Designing a minibinder against a TlpA family reductase

How do you grip a protein surface where greasy side chains lie right beside charged ones? Covering the first kind can pay, while burying the second without a partner can cost. That is the problem posed by our target, a TlpA family protein disulfide reductase from Sphingobacteriaceae. Every structure and binding effect here is computed, and none is measured.

Here is the target: MRGQVVLIDFWGSWCGPCKVSMPHLKGLYSKYKENGFEIVGIAQEHGKTLEVSKNSWNNAIGELGLEWINVLNNDGKEQFDIVKAYHVRGFPTKILLDEEGKVLLRVTASATNDIDRALQDIYGF

And here is the starting binder, a helical protein of 65 residues: QPYFRFAARGRDLTEEEFRELWREFLEALRAYRRAARRGDERAQREAEEAVEQLLAVLGPPIARQ

Predicted starting complex, target first:
């Protein structure tokens, strides 16, 4: 399982800075996905109902062209609130995890240079 | 302590239990990608559900030591 690195990306369609970072994140995914790099998107939406939140979420995934697995925190939030459980205080938040699930980086805002450096160190390119 | 093990947390999971669940989580991510590549929407949905369930079980990563 060497090279099985995961980036958890907490975002939302209302979050401008989250969306601004998506082209770069897509580039990283394209560059490393065949080496074991995975991305998991976890979205928090603010629709008045779950249906409205699902619509804004699905529309944003389509508009941004996101190709990795995405989960909607709003769906089932009463049973388990992923954003709260993972101590996410703001958006964007990105958590980079190694193949054993250890945190390599936890960044808020657009600190993508640190993520770029870490992936270069891990994969060698 | 950002880079060392307590992704297993201070929770009820043993390190062995965490490693097994983490492995299942990684496999679910790979299953999603394989299903997406072949256009298998049912398998994609199953992988999404597995990932959501595993996120609930795994709990927070070790950002807090």

Each candidate makes substitutions in the working design, our best binder so far. Substituted positions always belong to the binder, and the residues they touch belong to the target.

1. We begin with R33Y/L55T. Binder R33 forms a salt bridge with target E38 and hydrogen-bonds to the backbone of target K33, while L55 contacts I42 and the backbone of Y86. In our computational screen, the pair is predicted to weaken binding greatly. No reliable pose emerges, so we cannot read new contacts. Losing a charge pair and a hydrophobic contact together may be the cause.

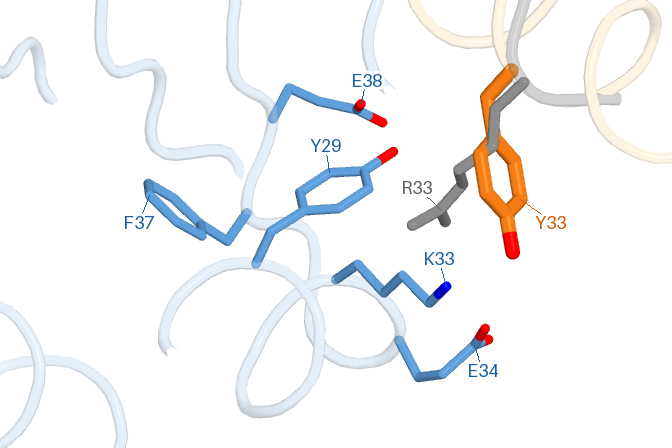
R33Y laid onto the earlier pose near target K33, E34 and E38, with the old side chain gray, the new one orange and target residues blue. Only one of the repeated predictions is pictured each time, with dashes for its possible hydrogen bonds; only those that persist from model to model count as bonds in the text.

2. Y3N/R64K changes residues in the first and third helices that have no steady hold on the target. The predicted affinity about equals that of the working design. Neither new residue finds a partner, which probably explains the indifference. We keep the starting binder.

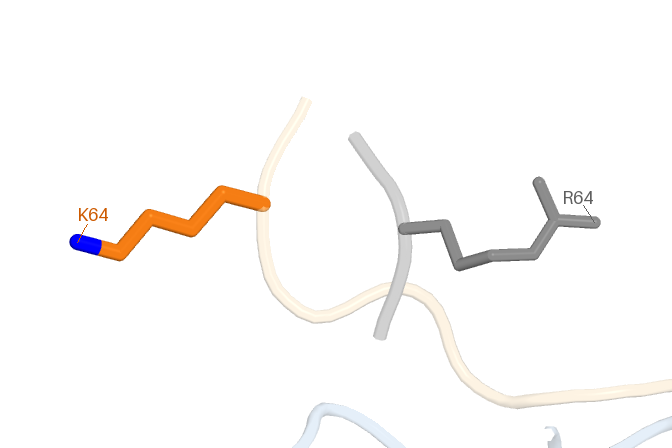
R64K, with the old binder laid onto the new pose and no target residue near enough to draw.

3. In R5G/Y32D, R5 has no lasting contact, while Y32, in the second helix, lies against target W68 and I69. For this variant, predicted affinity declines steeply. D32 keeps I69 but loses W68, and G5 only grazes the target. A small carboxylate is probably a poor cover for this hydrophobic patch, though glycine may also loosen the first helix.

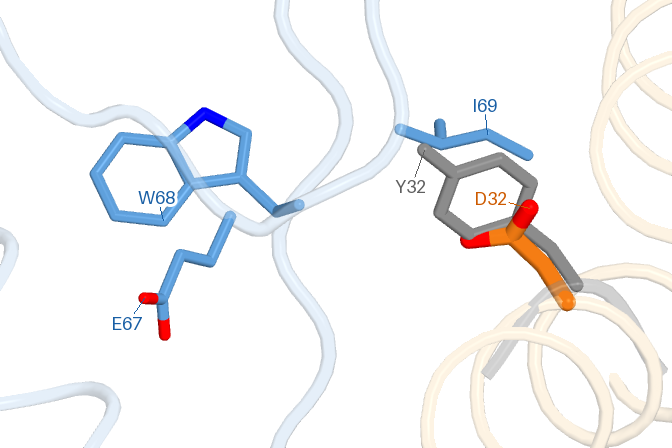
Y32D beside target E67, W68 and I69.

4. L29M/R30N alters neighbors in the second helix. L29 rests on target V6, E38 and V40, and R30 leans on and hydrogen-bonds to Q4. In silico, the pair should lower affinity substantially. M29 loses V6, and N30 keeps the hydrogen bond without the packing. Either loss could matter.

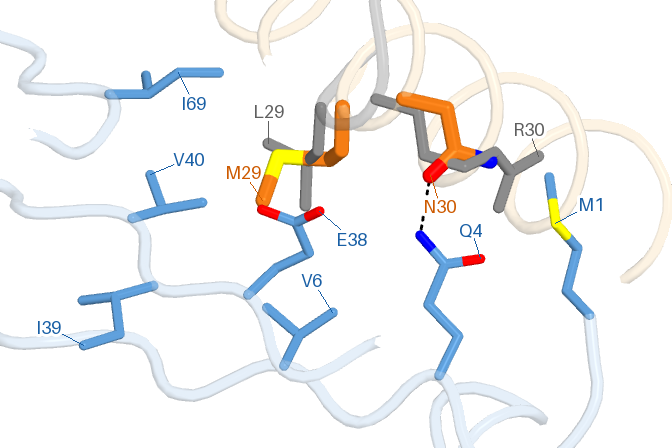
L29M/R30N with target Q4, V6, E38 and V40.

5. F25W/I62L changes residues at the fringe of contact: F25 brushes target V6 and V40, and I62 brushes V103. We classify it as strongly affinity-reducing in prediction. W25 settles onto V6 and V40, but binder W22 loses V6, and L62 has no steady partner. The larger ring may crowd its neighbor more than it helps.

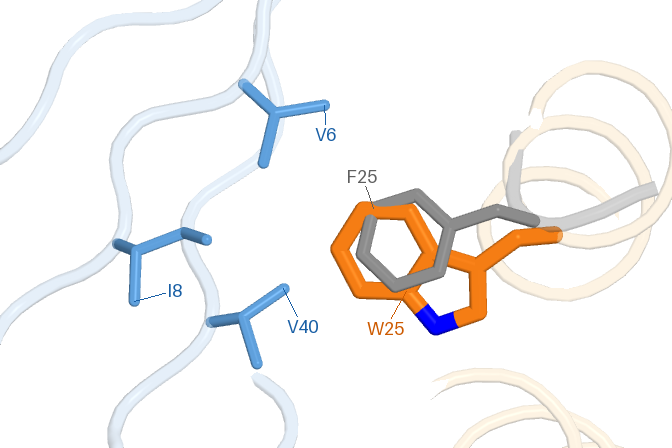
F25W near target V6, I8 and V40.

6. Next comes Y32W/A56F. Y32 covers target W68 and I69, and A56, in the third helix, touches F80. The predicted effect on binding is strongly positive. W32 keeps both partners and reaches E67, while F56 sets a ring against F80. Larger aromatics plausibly bury more hydrophobic surface, though we cannot divide the credit. This becomes the working design.

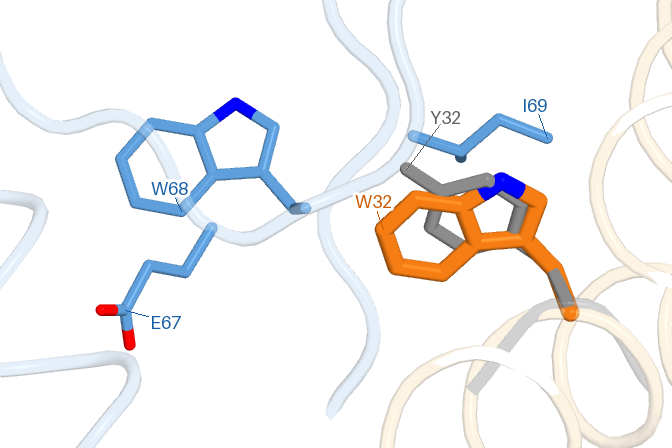
Y32W beside target E67, W68 and I69.

7. In A36K/L55V, A36 has no regular partner, and L55 now contacts target I42 and I82. Our screen predicts stronger binding. K36 hydrogen-bonds to the backbone of E67. V55 keeps both isoleucines and adds packing and a backbone hydrogen bond with Y86. Lysine's reach, valine's compact fit or both may help, and we carry both forward.

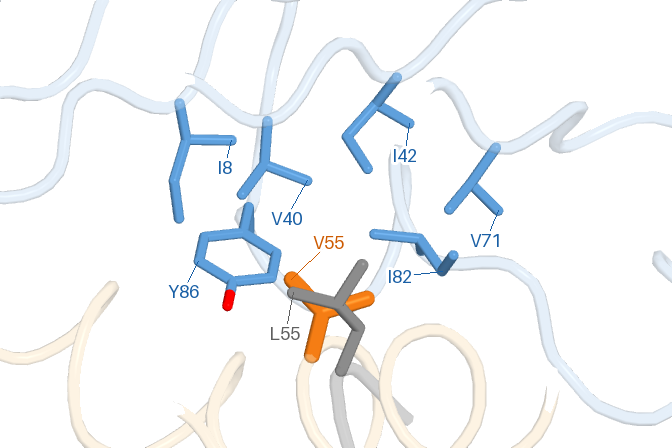
L55V among target I42, I82 and Y86.

8. Consider W22Y/E52K. W22 spans target V6, L97 and the loop from E99 to G101, hydrogen-bonding to the E99 backbone, while E52 touches V71. The predicted affinity roughly matches that of the working design. Y22 loses V6 and bonds to the D98 backbone instead, while K52 keeps V71 and bonds to the backbones of L72 and D75. Gains and losses may cancel, and we adopt neither substitution.

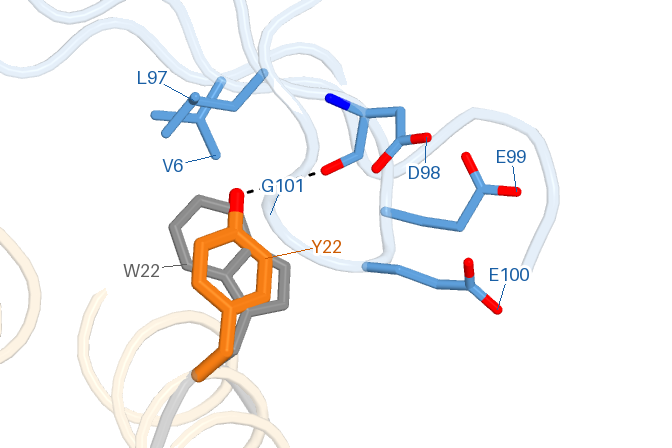
W22Y near target V6, L97 and the D98 to G101 loop.

9. W22Y/F56E repeats that tyrosine substitution and replaces F56, which in the working design lies across target F80, D81, I82 and A85. For this variant, predicted affinity declines. Y22 behaves as before, while E56 retains only F80 and I82. Suspicion falls on the glutamate, which brings charge to a largely hydrophobic patch next to acidic D81.

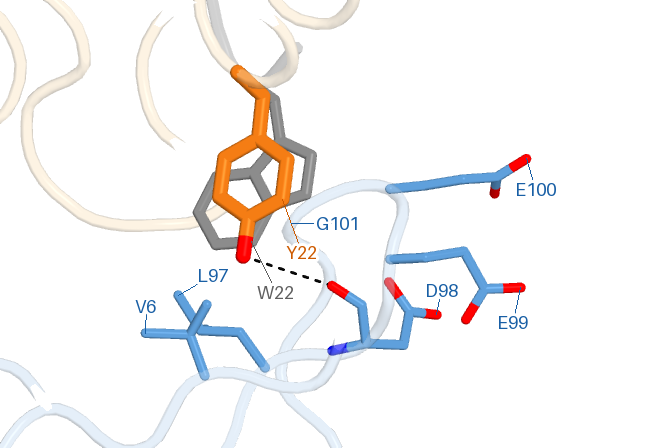
W22Y with target L97, D98, E99 and E100.

10. R9P/F56E pairs the same replacement of the ring on target F80 with a change at R9, which has no steady contact. In silico, this should lower affinity sharply. E56 holds only F80, and P9 finds no partner. Proline may disrupt the first helix, compounding the loss of the ring.

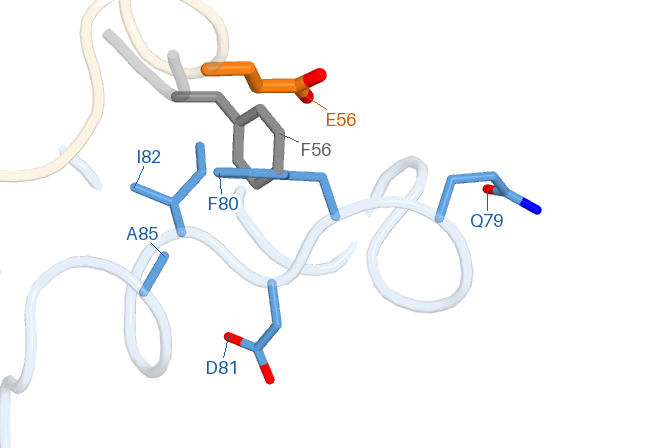
F56E beside target F80, D81, I82 and A85.

11. A8D/F56E again changes the residue covering target F80, now alongside A8, which has no stable partner. The predicted classification is affinity-reducing. The pose shifts, D8 makes no steady contact, and E56 keeps only F80. Every F56E candidate also loses the contacts of binder F4 with F80 and binder V55 with I42, suggesting that the ring helps seat its surroundings.

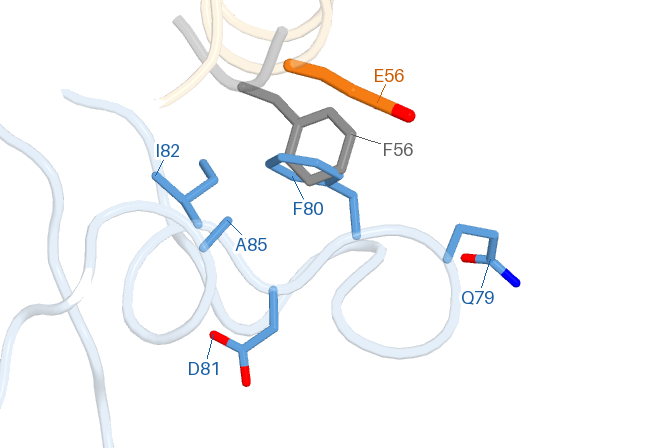
F56E with the target segment from Q79 to A85.

12. In R30Y/E48F, R30 hydrogen-bonds to target Q4, and E48, in the third helix, touches I69. The predicted effect on binding is negative. Y30 contacts Q4, G36 and E38 and bonds to the G36 backbone, while F48 covers I69 and V71. These gains do not explain the result, but binder E52 now sits near target D75, and their like charges may repel.

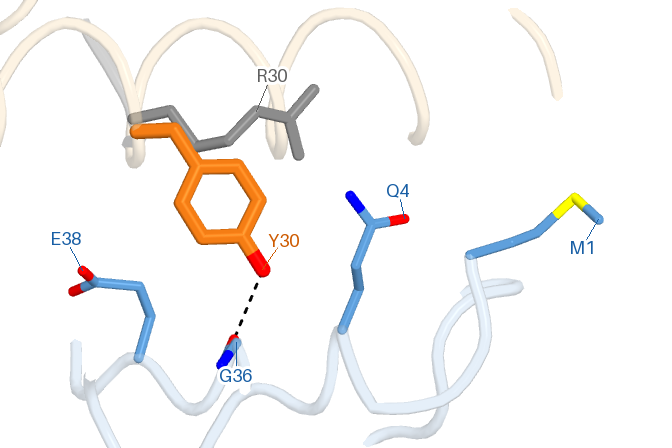
R30Y near target Q4, G36 and E38.

13. Now take F18N/R33F. F18 lies on target G101, and R33 holds K33 and E38. Our screen predicts much weaker binding. Neither replacement keeps a steady contact, the pose moves, and the salt bridge from binder R37 to target E34 disappears. An aromatic at binder position 33 cannot supply arginine's charge, a likely liability, though losing F18 may matter too.

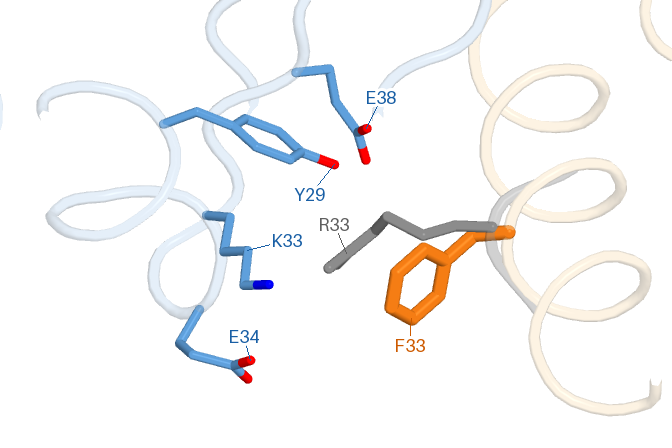
R33F near target Y29, K33, E34 and E38.

14. F18A/L29T shrinks both the residue on target G101 and the one on V6, E38 and V40. The predicted affinity trails far behind that of the working design. A18 loses its hold, and T29 only skims E38 and V40. Like methionine, threonine misses V6, which hints that leucine's shape suits this spot.

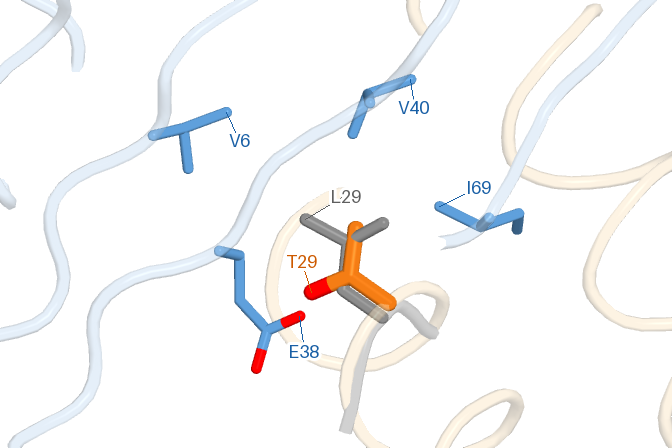
L29T with target V6, E38 and V40.

15. In R23W/I62W, R23 scarcely reaches target M1, while I62 now contacts Y86 and L97 and hydrogen-bonds to the R106 backbone. For this variant, predicted affinity declines. W23 has no steady partner. W62 touches Y86, I95 and R106 but gives up L97 and the hydrogen bond, so its bulk may fit less well.

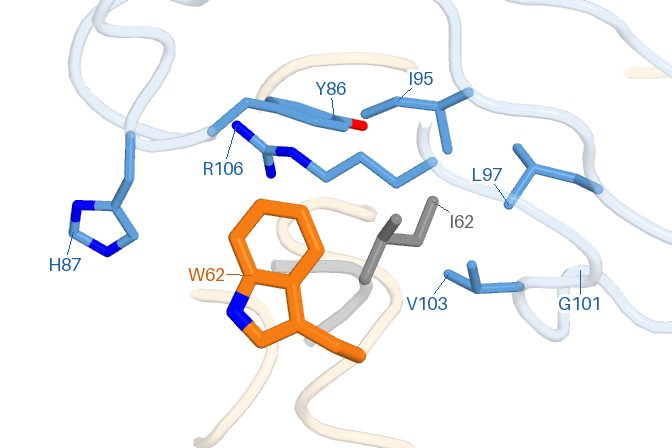
I62W among target Y86, I95, L97 and R106.

16. In F4Y/G59Q, F4 rests on target F80, and G59, in the third helix, lightly touches A85 and Y86. In silico, the pair should lower affinity. Y4 keeps F80, and Q59 contacts A85, which binder P60 loses. A side chain in place of glycine may push this stretch of the binder out of position.

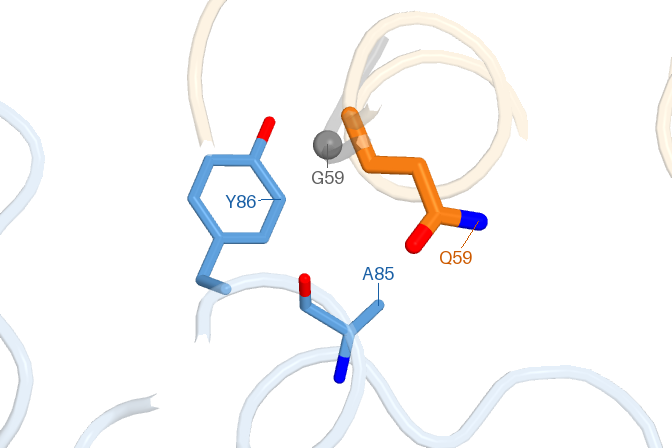
G59Q beside target A85 and Y86.

The best design overall is candidate 7, which carries Y32W/A36K/L55V/A56F. It is predicted to bind far better than the starting binder, with a confidently modelled interface.

Its sequence is: QPYFRFAARGRDLTEEEFRELWREFLEALRAWRRAKRRGDERAQREAEEAVEQLVFVLGPPIARQ

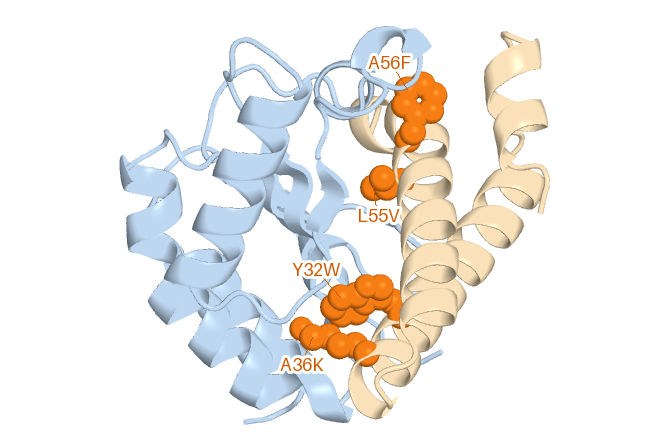
The final complex, with the target pale blue, the binder pale orange and the substituted side chains as orange spheres.

So what does this target want? Substitutions always came in pairs, so each preference is an inference. The predictions favor large aromatics at binder positions 32 and 56, covering target W68 and I69 and the patch around F80. They favor leucine at binder position 29 against target V6 and V40, and a compact hydrophobe at 55 against I42, I82 and Y86. Toward the target's L97 to G101 stretch, they favor keeping binder F18, I62 and an aromatic at 22, where tyrosine may be tolerated.

On the polar side, the predictions favor binder R33 paired with target E38, binder R30 bonded to target Q4, and binder K36 reaching the target's E67 backbone. They disfavor acids at binder positions 32 and 56, aromatics at 33, extra bulk at 25, 59 and 62, and possibly glycine or proline within the first helix. A larger side chain appears to pay only where it covers the target without unseating its neighbors.